Designing a minibinder against a GNAT-superfamily acetyltransferase

The target is a predicted GNAT-superfamily acetyltransferase from Chryseobacterium piscicola, possibly just one domain of it.

Target sequence: MAITVKASLGKTKYYTEVVAGENSLITDEPIDKGGQNKGFNPFEILATSLASCTAATLRMYIDRKEWDVEKINVEVELENLPLTKLAVFKRNISFEGSILSEEQLKKLNSIADACPIHKILTNEIEIQTKFHSMTLVKQNNNEKNGSFEASIDGQKAGLMTYTWAGEDRFIIDHTEVEEAYNGKGVGKEMLIKAVEFARENGKKIIPLCPFAKATFQKNEDLRDVL

Starting binder: QKFPSYSQLAYMSRRLAAATTILEEAKGKDEATQKEAYDIASALMKFFREDLKEIDESKLSKEEREQVKNLKAKFKELLKNFPKLEKYLNQ

Here is the predicted structure of the unmutated complex.
């Protein structure tokens, strides 16, 4: 079960917008480290993952055992010692609302060690890195005709042409993607730019070419310009 | 580059093909649909006629002159097959 987190950092160091599904947060750095101090830094996010996973795992066990615990507190201190290739997580756990026996606490310690993040941090980790090129789309437009030209790494990758049919409608009559760039979404990116242009200028699109017809059929959210 | 060139003759051919397709697809449809198809096709063919007037055939290759001849013939055939189109072109 894979999860996906997307982090986007522009030129403002180190204000980073982070999204997972419908949820979001900001990561940043302190001002004295060149940041804006607008959110947790990456080390604090890592410590947070252990702290909250520990609390959740303990709550599930405590509730299943029907032990009367009102609140679970988890504090994690993370010290990274790169010269020794060692990272130390110090985890302190306390409970409110009940006095737990020594036997109960011993069991809760073993349950804390069983949390999934604890296991990930204590096992081998593989990080795979891949770079993706961005498709750039440039428009040319005049009174009779226009085009959207796609490029990747400065190389022309695709062409979509259109013809005006009066002042308020244009016909997408040709779509072509270079064979070397097949399967990279080049055609759809050109069509998205055409839809954006139509929306911004109050125009309608007649999708005559087969690619454009098929893409509008697949994507209901683009059909407002038809 | 590897892309087809943007030639005047290529645009003329695309306008003619688009007008033909739009009118053919409207055949047998309701009156409002057919009227819209004729409005669109006439707009395309007004640009086609402008392009045709701008061509200096003395500057064309033999192959290009034959293309112009074929485009003129297809335009006449379009008007023959869709006689209402001429009314819309004259509005």
């Amino acid at each position: 079960m894979a999860i996906t987190v997307k982090a986007s950092l522009g030129k403002t160091k180190y204000y980073t917008e982070v999204v997972a599904g419908e949820n979001s947060l900001i990561t940043d750095e302190p001002i004295d480290k060149g940041g804006q101090n607008k959110g947790f830094n990456p080390f604090e996010i890592l410590a947070t993952s252990l702290a909250s996973c520990t609390a959740a795992t303990l709550r599930m066990y405590i509730d299943r055992k029907e032990w009367d615990v009102e609140k679970i507190n988890v504090e994690v201190e993370l010290e990274n010692l790169p010269l020794t290739k060692l990272a130390v997580f110090k985890r302190n756990i306390s409970f409110e609302g009940s006095i737990l026996s020594e036997e109960q606490l011993k069991k809760l310690n073993s349950i804390a060690d069983a949390c999934p993040i604890h296991k990930i941090l204590t096992n081998e980790i593989e990080i795979q890195t891949k770079f993706h090129s961005m498709t750039l789309v440039k428009q040319n437009n005049n009174e009779k005709n226009g085009s959207f030209e796609a490029s990747i790494d400065g190389q022309k990758a695709g062409l979509m042409t259109y013809t005006w049919a009066g002042e308020d409608r244009f016909i997408i009559d040709h779509t072509e993607v270079e064979e070397a760039y097949n399967g990279k979404g080049v055609g759809k990116e050109m069509l998205i730019k055409a839809v954006e242009f139509a929306r911004e200028n109050g125009k309608k699109i007649i999708p005559l070419c087969p690619f454009a017809k098929a893409t509008f059929q697949k994507n209901e959210d683009l059909r407002d310009v038809l | 580059q590897k892309f087809p060139s943007y030639s005047q003759l290529a645009y003329m051919s695309r306008r003619l093909a688009a007008a033909t397709t739009i009118l053919e697809e409207a055949k047998g449809k309701d009156e409002a649909t057919q009227k819209e198809a004729y409005d669109i096709a006439s707009a395309l063919m007004k640009f086609f006629r402008e392009d045709l007037k701008e061509i200096d055939e003395s500057k064309l290759s033999k192959e290009e002159r034959e293309q112009v001849k074929n485009l003129k013939a297809k335009f006449k055939e379009l008007l023959k097959n869709f006689p209402k189109l001429e009314k819309y072109l004259n509005q």

The structures here are computed, so every effect on binding is a prediction and has not been measured.

1. What does I22K do to the starting binder, our first reference? Its I22, in helix 1, only grazes the target's I171. Result: The model finds binding about as likely as before, and the reference stays. The binder shifts, and the lysine brushes the target's L208. Binder Y11 gains a hydrogen bond to target T163, while binder R15 and I40 lose their contacts with target N145 and R169, respectively. These gains and losses may cancel.

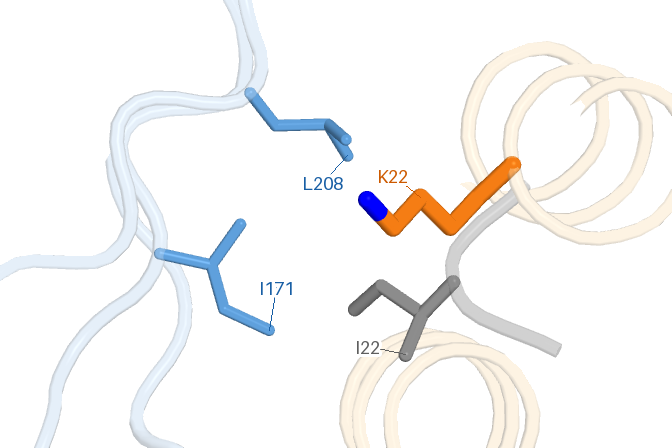
I22K beside target I171 and L208, with the old side chain in gray, the new one in orange and target residues in blue. Dashes in these pictures mark polar contacts in a single prediction; the description keeps to bonds found in a majority of the models.

2. What follows from E25Y, which replaces a helix 1 glutamate that forms a salt bridge with the target's K213? Result: The modelled interface is essentially unchanged in quality, so E25 is retained. The tyrosine finds no lasting partner. The salt bridge appears dispensable, perhaps because water competes well for such charges.

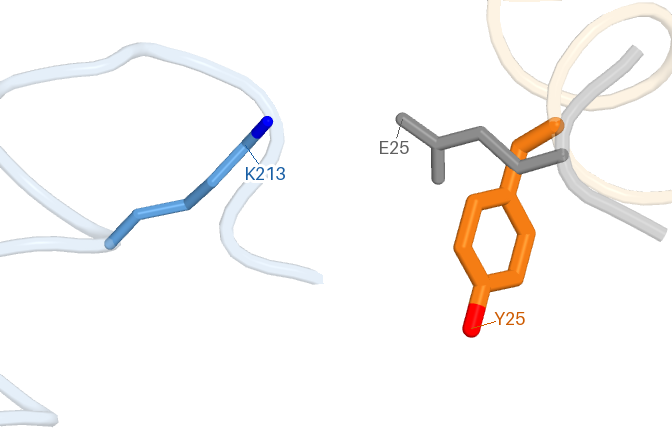
E25Y with the target's K213.

3. How does L44A affect helix 2, where the binder's leucine rests against target T163 and I171? Result: The mutation is predicted to stabilize the complex, and this variant becomes the reference. Alanine makes only light contact with target T163, W164, A165 and I171. Binder A18 and I22 now settle against I171, although binder E50 loses its salt bridge to target K144. The leucine probably takes up room that helix 1 needs to approach the target's strands.

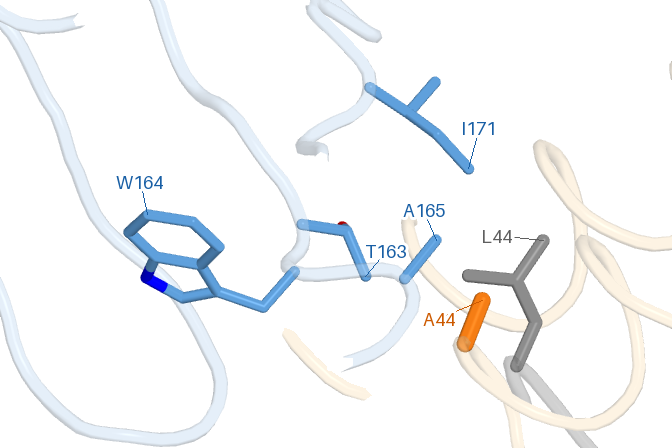
L44A among target T163, W164, A165 and I171.

4. And R14A? This helix 1 arginine of the binder lies against the target's H174 and hydrogen-bonds to it. Result: By the model, the variant is far less likely to bind, and it is dropped. No reliable placement emerges, so there are no new contacts to interpret. Arginine offers both a long packing surface and hydrogen-bond donors, which plausibly anchor this helix as a methyl group cannot.

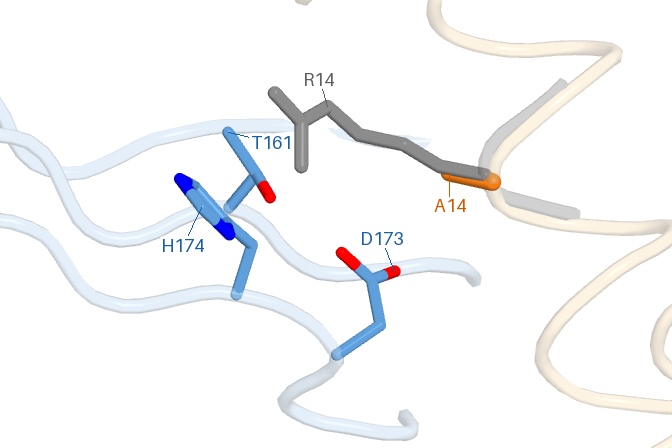
R14A near target T161, D173 and H174.

5. What happens with I22T, now that the binder's I22 sits against target I171? Result: The modelled interface deteriorates, and isoleucine stays. Threonine leaves I171 and merely skims target L208, while binder Y6 gains packing and a hydrogen bond with target S147. A short, polar side chain probably covers this nonpolar patch poorly. Lysine's earlier neutral showing is compatible with this, since it has a longer carbon chain and was tried before I22 had a firm contact to lose.

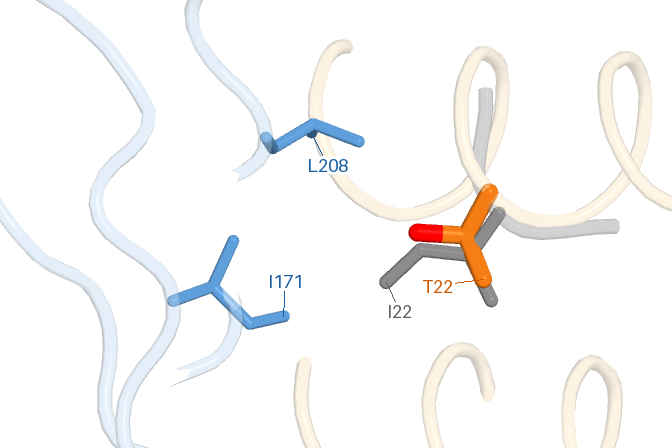
I22T with target I171 and L208.

6. What comes of R15A, which shortens a helix 1 arginine leaning on the target's T163? Result: Binding becomes more likely, by the model, and R15A joins L44A in the reference. Alanine keeps just a faint contact with T163, but binder R14 adds packing against target D173, and binder F47 against target E143. Removing a bulky side chain may let the others seat better, and it also takes a positive charge from the neighborhood of target K144. Adjacent arginines can evidently play very different roles.

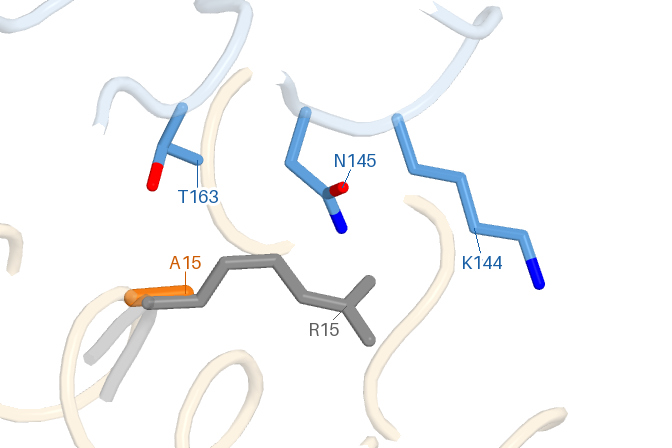
R15A near target K144, N145 and T163.

7. How does the complex respond to I40A? The binder's I40, in helix 2, nestles against target R169, I171 and I206. Result: The mutation is predicted to destabilize the complex severely and is not carried forward. Alanine only just reaches target A165, R169 and I206. The isoleucine likely fills a hydrophobic hollow formed by two target isoleucines and the carbon chain of an arginine, which alanine leaves largely empty.

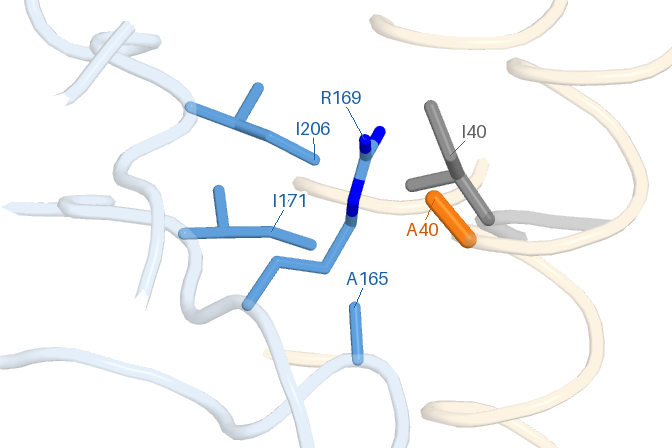
I40A among target A165, R169, I171 and I206.

8. What is the effect of A44T, where the binder's alanine lightly touches target T163, W164, A165 and I171? Result: This variant is less likely to bind, by the model, so the reference holds. Threonine presses against T163 and hydrogen-bonds to the backbone of W164. Binder E50 regains its salt bridge to target K144, while binder F47 loses contact with target E143. As with leucine, the extra bulk may hold the surfaces apart, at a cost the new polar contacts do not repay.

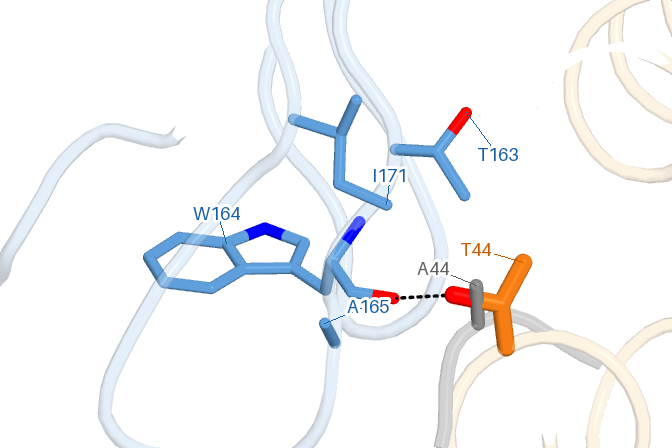
A44T among target T163, W164, A165 and I171.

9. What does reversing a charge with K2E do? The binder's K2 lies in its N-terminal loop, with no persistent target contact. Result: Predicted stability stays about level, and the mutation is left behind. Glutamate also remains clear of the target, and binder Y11 loses its packing against target T161. The charge here seems to matter little.

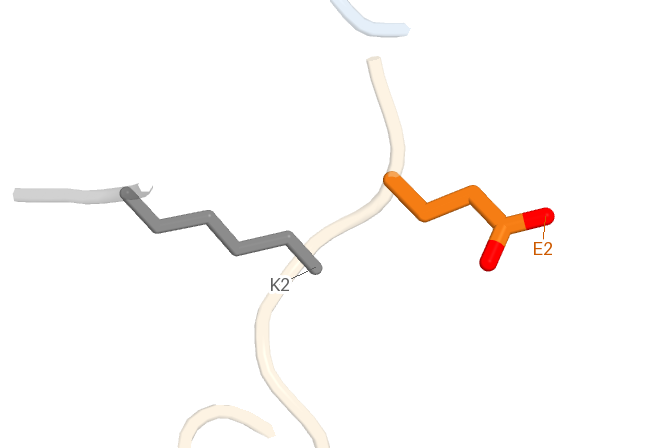
K2E, with the old binder laid onto the new pose and no target residue near enough to draw.

10. What about F47Y, which adds a hydroxyl to the helix 2 ring lying against target E143 and K144? Result: The modelled interface improves, and this variant takes over as the reference. Tyrosine stays against K144, no longer rests on E143 and shows no new hydrogen bond to the target. The contacts do not explain the gain, though a more polar ring may suit this charged loop.

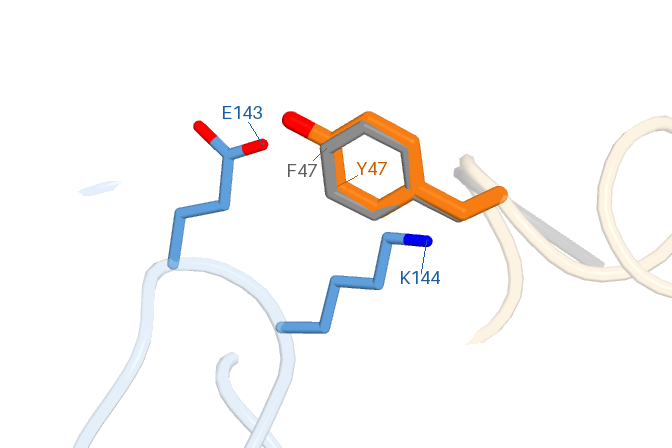
F47Y beside target E143 and K144.

11. How does T21K fare in helix 1, where the binder's threonine meets target L208? Result: A large destabilization of the complex is predicted, and threonine is kept. Lysine still lies against L208, so a lost contact is not the explanation. Its length may cause crowding, or its positive charge may sit badly beside the leucine and the target's nearby K213.

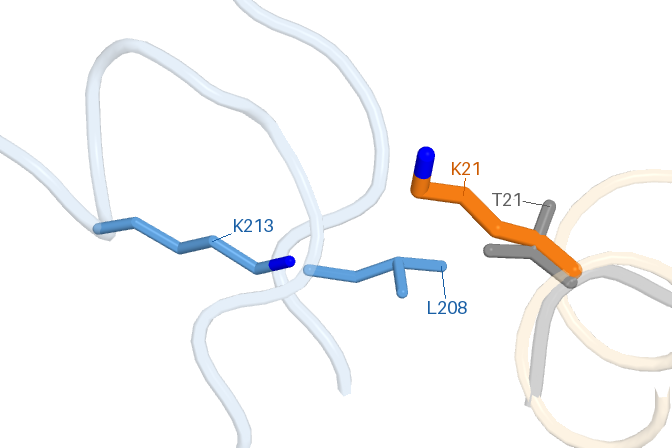
T21K with target L208 and K213.

12. What changes with A43L, at a helix 2 alanine that sits against the target's A165? Result: The model rates binding as less likely, so the reference is unchanged. Leucine contacts both A165 and G166 of the target, and binder A18 picks up packing with target I171. More contact need not mean a better fit: this target loop has tiny side chains and probably favors a close approach that leucine hinders.

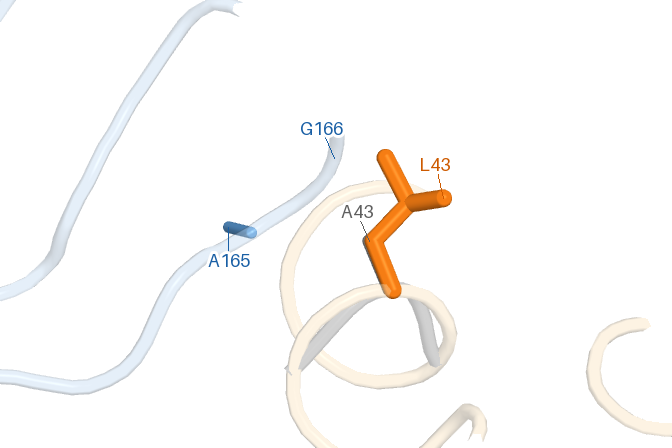
A43L beside target A165 and G166.

13. What if E50Q removes a charge from helix 2? In the reference, the binder's E50 has no regular partner on the target. Result: The modelled interface neither improves nor deteriorates appreciably, and E50 remains. Glutamine makes no lasting contact either, consistent with a position that now contributes little.

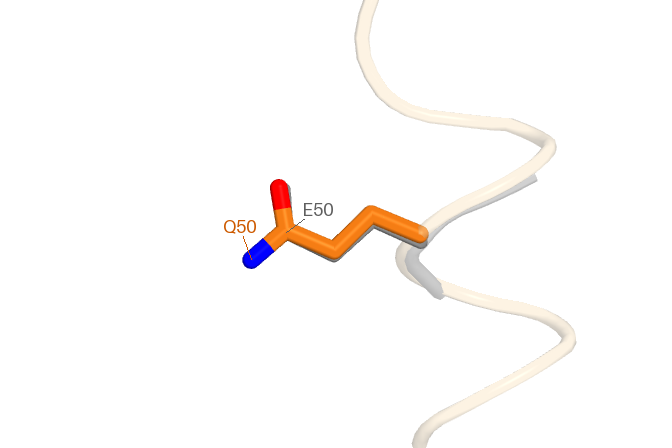
E50Q, with no target residue close enough to be shown.

14. What does L89I do in the binder's helix 4, where the leucine has no sustained contact with the target? Result: The complex is predicted to be less stable, and the variant is set aside. Isoleucine likewise stays off the target, and binder A18 gains packing with target I171. These contacts do not account for the decline. Isoleucine branches close to the backbone and suits helices less well than leucine, so the binder's own fold may suffer.

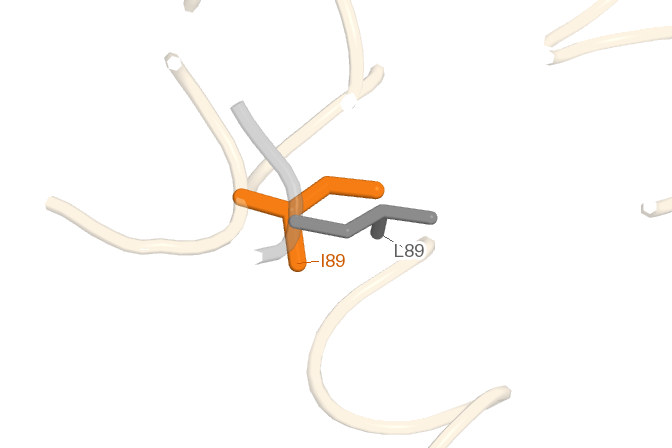
L89I, which has no target residue within drawing range.

15. What happens when A44F puts an aromatic ring in place of the binder alanine that skims target T163, W164, A165 and I171? Result: The variant is much less likely to bind, by the model, and A44 stays. The binder no longer adopts a dependable pose. Crowding is the likely cause, since alanine also outperforms leucine and threonine here.

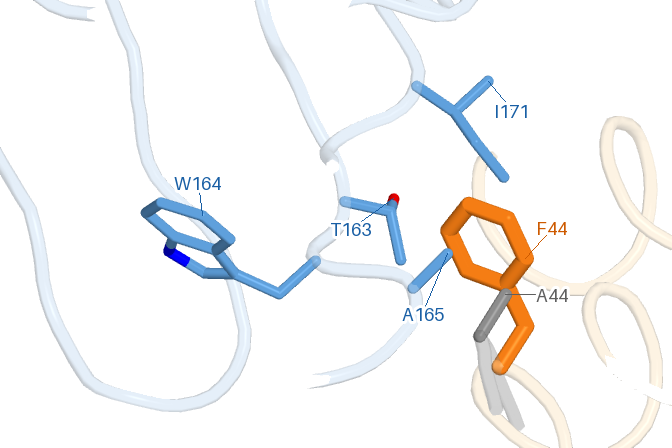
A44F laid onto the earlier design's pose, with target T163, W164, A165 and I171.

The best design overall carries R15A+L44A+F47Y. It is predicted to form a far more stable complex than the starting binder, and its interface is modelled with confidence.

Final binder: QKFPSYSQLAYMSRALAAATTILEEAKGKDEATQKEAYDIASAAMKYFREDLKEIDESKLSKEEREQVKNLKAKFKELLKNFPKLEKYLNQ

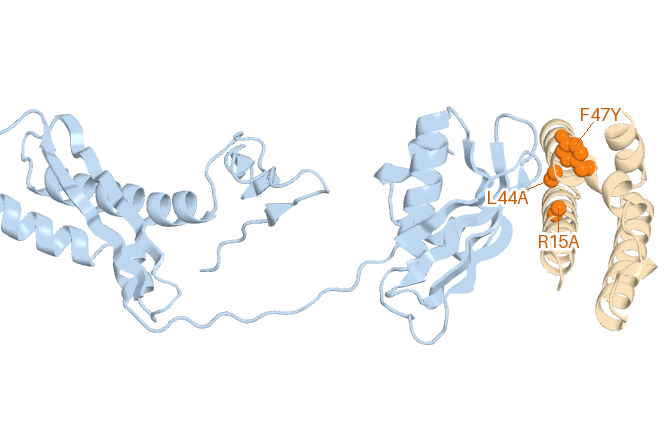
The whole final complex, with the target in pale blue, the binder in pale orange and the side chains that differ from the start as orange spheres.

What does this target want from a binder? The predictions favor two helices lying close against its strands and adjoining loops. The clearest anchors are the binder's long, polar R14, against target T161, D173 and H174, and its hydrophobic I40, against target R169, I171 and I206. A nonpolar I22 covers target I171 and L208, a compact, uncharged T21 also meets L208, and tyrosine is preferred to phenylalanine at binder position 47, beside target K144.

The binder's Y11 contacts target N145, G146, S147 and T161, and its E36 and D51 form salt bridges with target R169 and K144, but none of these is tested by mutation. The bridge from binder E25 to target K213 appears optional, as do the charges at binder positions 2 and 50.

Between the anchors, the predictions favor alanine at binder positions 15, 43 and 44. They argue against adding bulk there, trimming R14 or I40, and placing lysine at 21, threonine at 22 or isoleucine at 89.